User: The target is an SH3b domain-containing protein from Enterococcus: MSKTNTPSRPLLKGENLPNKGTYKFTVATNVRTKPGLGHSVVAVYHSGDTITYIGKVIADGYVWLKYISGSGKVRYVAVV
The starting antibody Fv is: VH: QITLKESGPTLVKPTQTLTLTCTVSGFSLADNIVHWIRQPPGKALEWLGVITEEGLTAYNAAFMSRLTITKDNSKNQVVLTMNNMDPVDTATYYCARNPLFLNALDYWGQGTLVTVSS VL: DIQMTQSPSSLSASVGDRVTITCKASQDIGNLLAWYQQKPGKAPKLLIYDASSRYTGVPDRFSGSGYGTDFTFTISSLQPEDIATYFCQQVRFTPSTFGQGTKLEIK
How does it sit on the target?

Expert: VH covers target Ile54, Ile68 and Ser71 to Lys73. VL meets Val42 to His46 and Ile68 to Ser71, so both chains converge on the Gly70–Ser71 loop. Numbering is sequential along each chain, and residues without a VH or VL label are the target's. All structures and binding changes here are a model's predictions, not measurements.

User: What does the first trial, VH N98R, do?

Expert: VH Asn98, in CDR-H3, only grazes Ser71, Gly72 and Lys73. The substitution is predicted to weaken binding. No reliable pose emerges, though arginine may be too long for this spot.

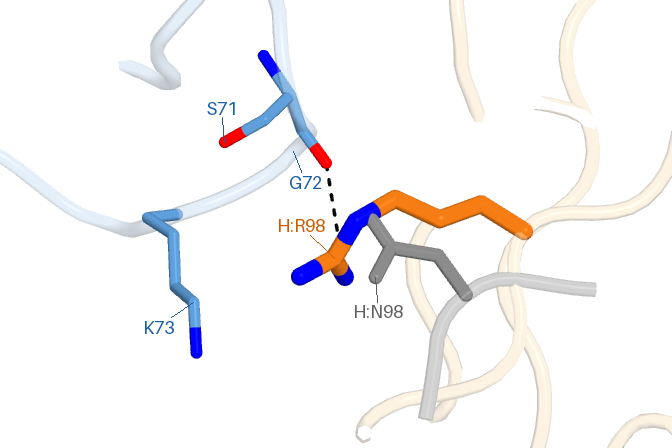
VH N98R near Ser71, Gly72 and Lys73, with the old side chain gray, the new one orange and target residues blue. Throughout, dashed lines are the polar contacts of just the one model drawn; the description keeps to bonds found in a majority of the models.

User: And VL T94Q?

Expert: VL Thr94, in CDR-L3, hydrogen-bonds to the backbone of Ile68, Ser69 and Gly70. The variant ranks about level with the start. Glutamine bonds to the Thr52 and Ile68 backbone, perhaps compensating for lost contacts, including the bond from VH Asn103 to Lys73.

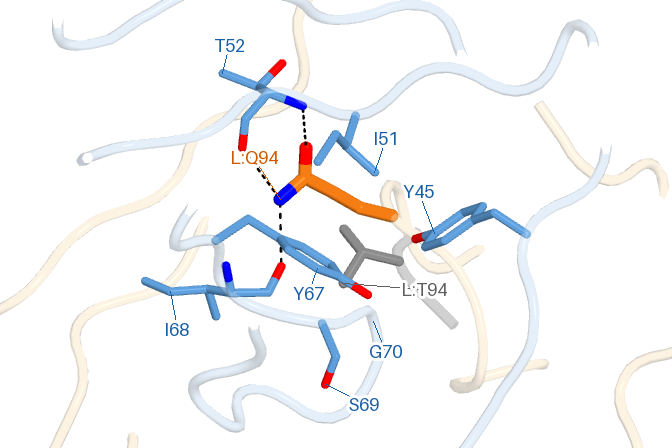
VL T94Q beside Thr52, Ile68, Ser69 and Gly70.

User: What about VH H35R?

Expert: VH His35, in CDR-H1, rests against Ser71. Predicted binding is essentially unchanged. Arginine hydrogen-bonds to the Gly70 and Ser71 backbone while CDR-L3 both gains and loses contacts, suggesting an even trade.

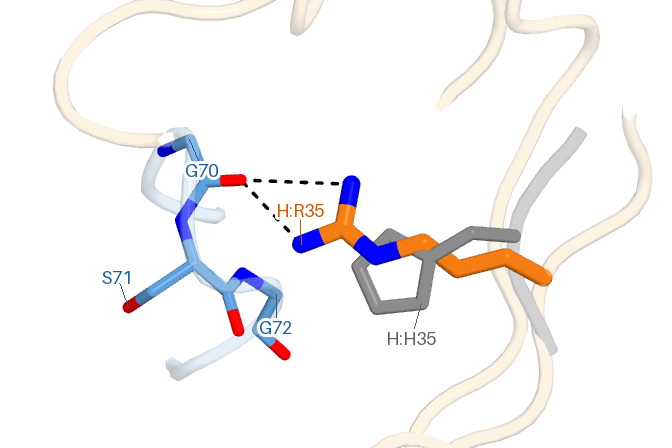
VH H35R beside Gly70, Ser71 and Gly72.

User: Suppose VH H35S comes with VH A58W?

Expert: VH His35 touches Ser71, and VH Ala58, in CDR-H2, touches Ile68. The pair is computed to be neutral. Serine keeps no stable contact, while tryptophan still meets Ile68. Their separate effects are unknown.

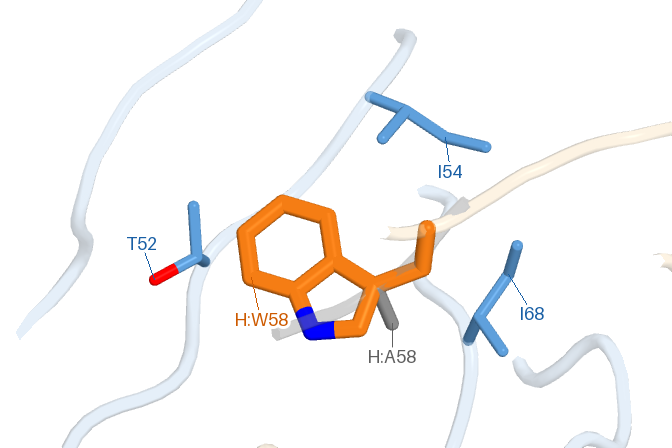
VH A58W near Thr52, Ile54 and Ile68.

User: How does VH V50Y fare?

Expert: VH Val50, in CDR-H2, brushes Ile68 and Gly72. Tyrosine brings a predicted loss. Its placement is uncertain, but the ring may crowd the target.

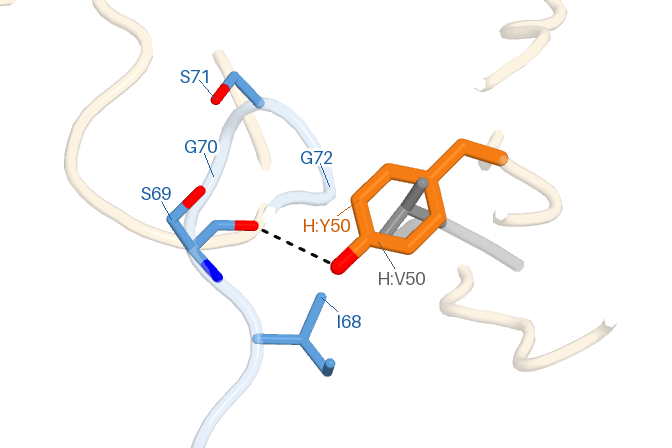
VH V50Y beside the stretch from Ile68 to Gly72.

User: And VL T94S?

Expert: VL Thr94 has its backbone partners in Ile68, Ser69 and Gly70. The ranking hardly moves. Serine lies against Ser69 without those hydrogen bonds, so they seem dispensable.

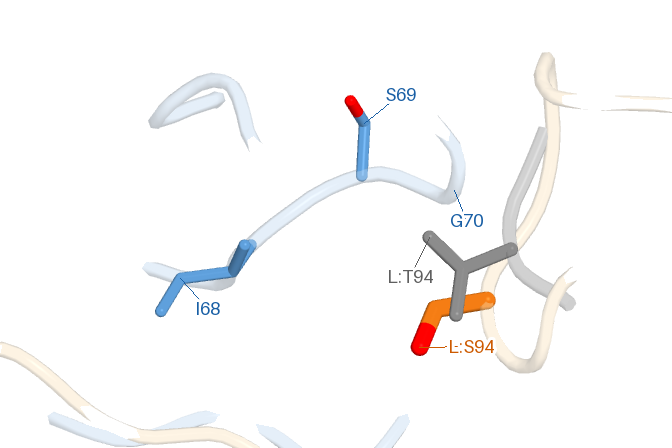
VL T94S beside Ile68, Ser69 and Gly70.

User: What happens with VH N98I?

Expert: VH Asn98 skims Ser71, Gly72 and Lys73. Isoleucine is predicted to strengthen binding, making this the incumbent, the design on which further trials build. It packs against Ser71, and hydrogen bonds appear from VH His35 to the Ser71 backbone, the VH Leu100 backbone to Lys73, and VL Asp28 to His46, though some other contacts lapse. A compact hydrophobic side chain probably fills space that cannot accommodate arginine.

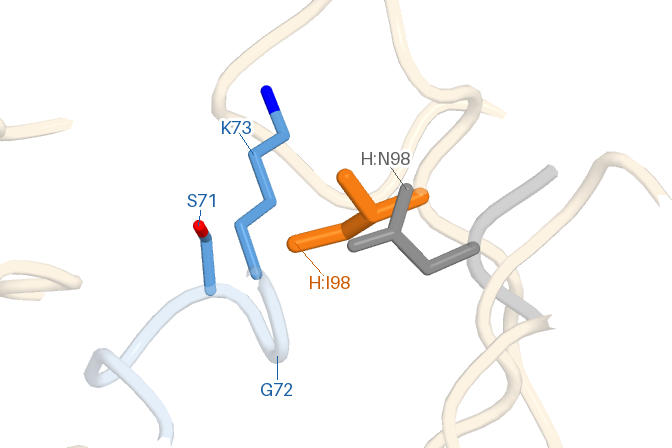
VH N98I beside Ser71, Gly72 and Lys73.

User: What about VH F101T?

Expert: VH Phe101, in CDR-H3, scarcely reaches Lys73. Predicted binding stays about the same. Threonine is equally remote, so this side chain probably contributes little.

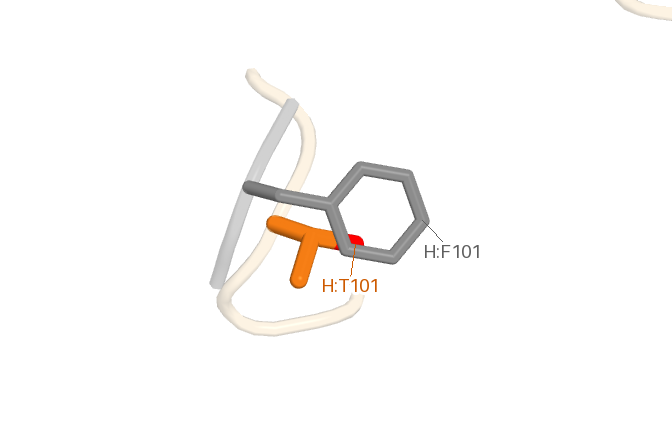
VH F101T, with no target residue near enough to draw.

User: And VH I33D?

Expert: VH Ile33, in CDR-H1, lies against Gly72 and Lys73. The result is a large predicted loss. There is no dependable pose to inspect, but burying a charge may cost more than any attraction to Lys73 repays.

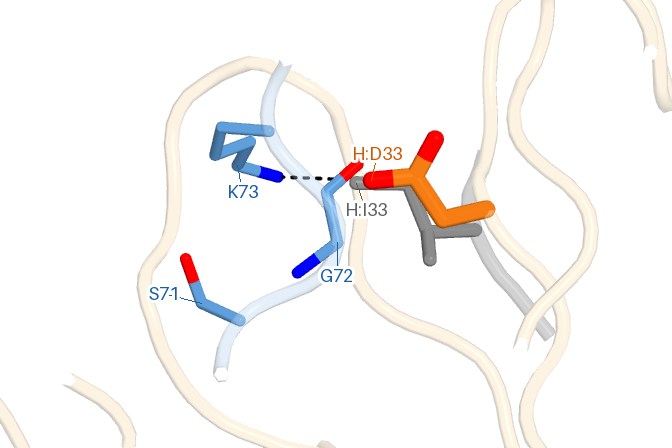
VH I33D near Ser71, Gly72 and Lys73.

User: What does VH V50W do?

Expert: In the incumbent, VH Val50 sits against Gly72. Tryptophan ranks far lower. The complex cannot be modelled with confidence, but together with tyrosine, this suggests too little room for aromatic rings.

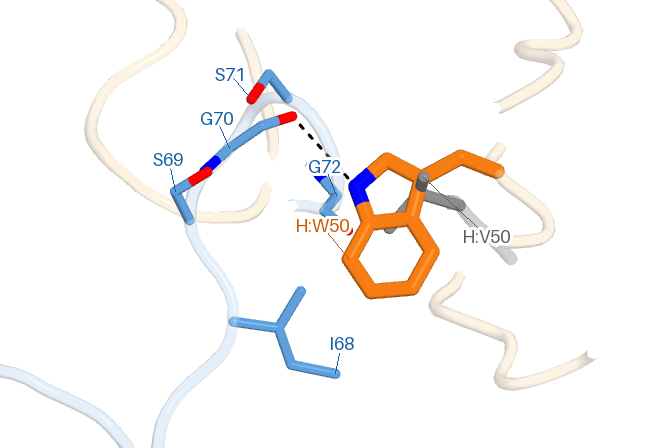
VH V50W beside the stretch from Ile68 to Gly72.

User: How about VL S96L?

Expert: VL Ser96, in CDR-L3, lightly touches Gly70. The substitution is computed to be unfavorable. Leucine presses against Gly70, but VL Val91 loses its backbone bond to that residue, and packing on Gly72 and Tyr45 diminishes. The added bulk may displace its neighbors.

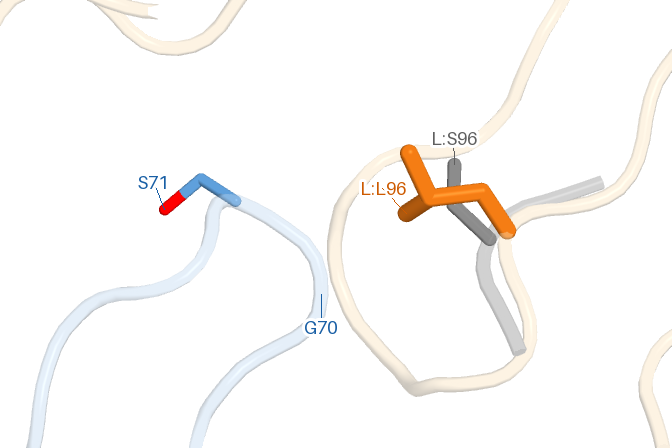
VL S96L beside Gly70 and Ser71.

User: And VL F93Y?

Expert: VL Phe93, in CDR-L3, leans on Tyr45. The variant ranks alongside the incumbent. Tyrosine keeps that contact, and its hydroxyl apparently adds little.

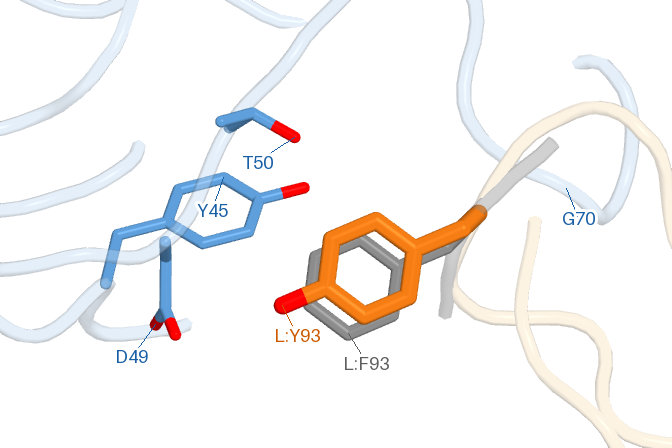
VL F93Y near Tyr45, Asp49, Thr50 and Gly70.

User: What comes of VH L56K?

Expert: VH Leu56, in CDR-H2, has glancing contact with Ile54, Lys66, Ile68 and Val74. Lysine is predicted to diminish binding sharply. No trustworthy pose results, but a positive charge plausibly suits neither the hydrophobic patch nor Lys66.

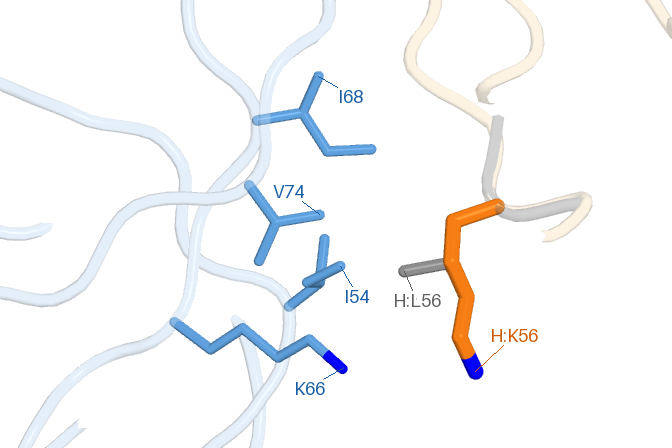
VH L56K near Ile54, Lys66, Ile68 and Val74.

User: What about VH L102F with VL D28Q?

Expert: VH Leu102, in CDR-H3, bonds to Lys73 through its backbone, and VL Asp28, in CDR-L1, hydrogen-bonds to His46. Together they make no appreciable predicted difference. Phenylalanine keeps the backbone bond, glutamine only grazes His46, and VH Leu100 loses its bond to Lys73. The contacts do not explain why those losses are tolerated.

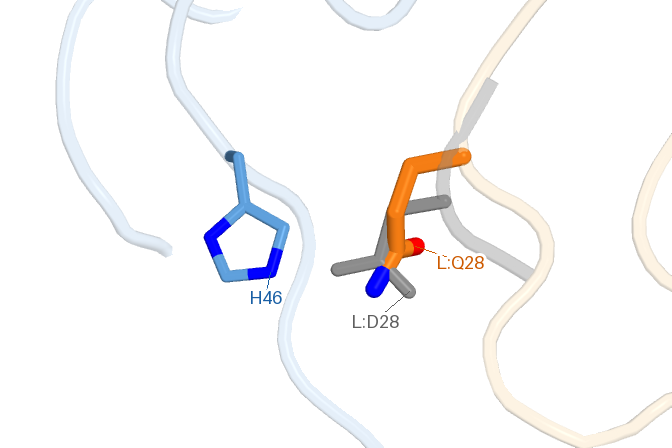
VL D28Q beside His46.

User: And VL L32Y with VL F93Q?

Expert: VL Leu32, in CDR-L1, has no lasting target contact, while VL Phe93 rests on Tyr45. The pair yields a predicted gain and joins the incumbent. Tyrosine hydrogen-bonds to the Val42 backbone, glutamine to Tyr45, and VH Asn103 to Ser71. These polar contacts probably help, though neither substitution can be credited alone.

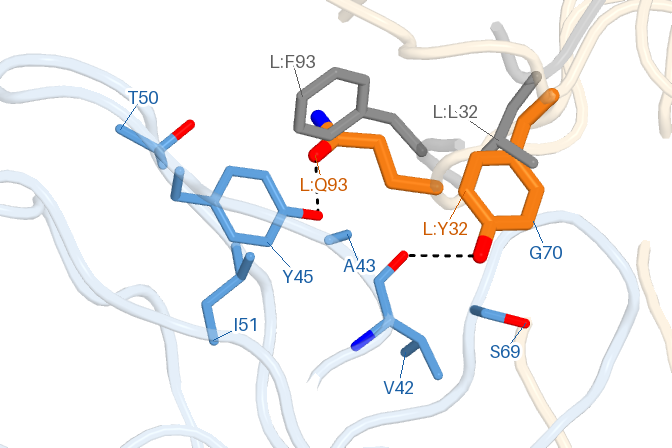
VL L32Y and VL F93Q near Val42, Ala43, Tyr45 and Gly70.

User: How do VH I33L and VL Q93G fare together?

Expert: VH Ile33 covers Gly72 and Lys73, and VL Gln93 bonds to Tyr45. This variant ranks lower. Leucine retains only Gly72, and glycine gives up Tyr45, although VL Thr94 gains bonds to the target backbone. Either lost contact could be responsible.

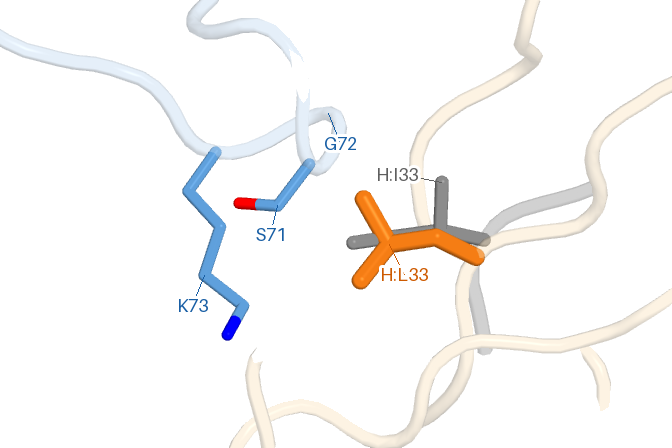
VH I33L beside Ser71, Gly72 and Lys73.

User: What about VL R92F?

Expert: VL Arg92, in CDR-L3, hydrogen-bonds to the Val44 backbone, lies against Tyr45 and pairs backbone to backbone with Gly70. Phenylalanine is predicted to boost binding greatly and is carried forward. It keeps the Tyr45 and Gly70 contacts but drops the Val44 bond. No new contact explains the gain, though a ring may suit Tyr45 better and avoid the cost of partly burying a charge.

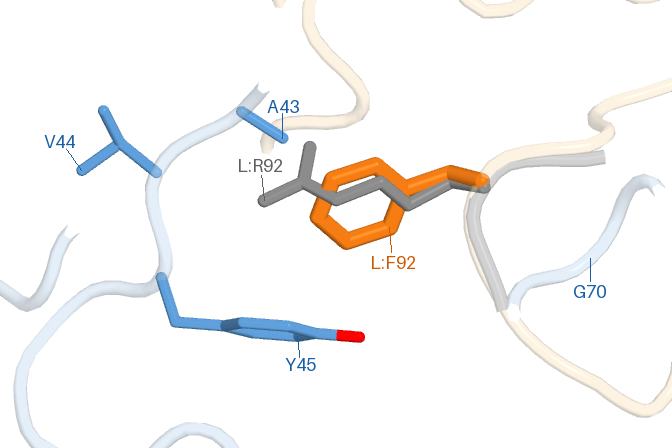
VL R92F beside Ala43, Val44, Tyr45 and Gly70.

User: And VH T57S?

Expert: VH Thr57, in CDR-H2, just reaches Ile68. The computed effect is negligible, so the incumbent stays. Serine touches Ile68 as faintly, suggesting the methyl group matters little.

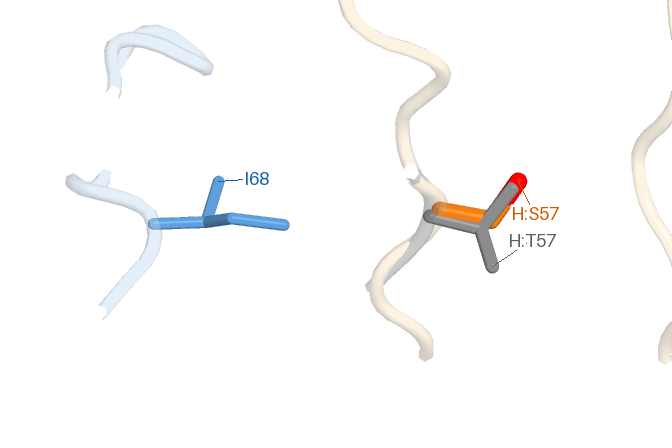
VH T57S near Ile68.

User: Which design ranks highest overall?

Expert: The one carrying VH N98I, VL L32Y, VL R92F and VL F93Q. It ranks far higher than the start, and its interface is predicted with confidence. Its sequence is: VH: QITLKESGPTLVKPTQTLTLTCTVSGFSLADNIVHWIRQPPGKALEWLGVITEEGLTAYNAAFMSRLTITKDNSKNQVVLTMNNMDPVDTATYYCARIPLFLNALDYWGQGTLVTVSS VL: DIQMTQSPSSLSASVGDRVTITCKASQDIGNYLAWYQQKPGKAPKLLIYDASSRYTGVPDRFSGSGYGTDFTFTISSLQPEDIATYFCQQVFQTPSTFGQGTKLEIK

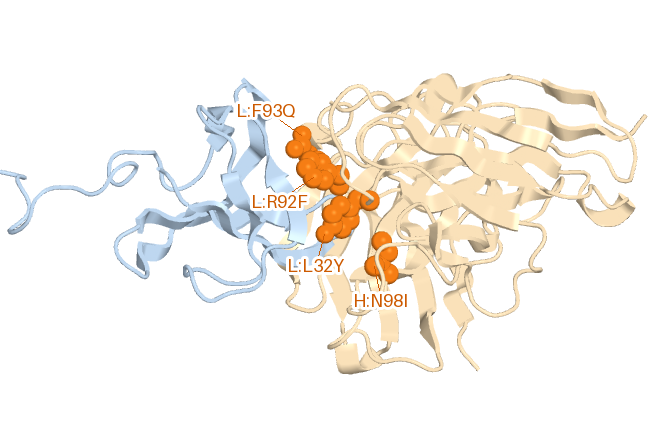
The final complex, with the target pale blue, the binder pale orange and side chains that differ from the start as orange spheres.

User: So what does this target want from a binder?

Expert: The predictions favor a close fit around Gly70 to Lys73, with compact hydrophobic side chains at VH Ile33, VH Val50 and VH Ile98. Hydrogen bonds surround that core, from VH His35 and VH Asn103 and from the backbones of VH Leu100, VH Leu102, VL Val91 and VL Phe92.

Along Val42 to Tyr45, they favor aromatic VL Phe92 over arginine, plus the hydrogen-bonding pair of VL Tyr32 and VL Gln93. VL Thr94, VH Thr57 and VH Phe101 tolerate the replacements tried.

They argue against aspartate at VH 33, lysine at VH 56, arginine at VH 98, large rings at VH 50 and leucine at VL 96. Even a residue that hardly touches this target may have little tolerance for added charge or bulk.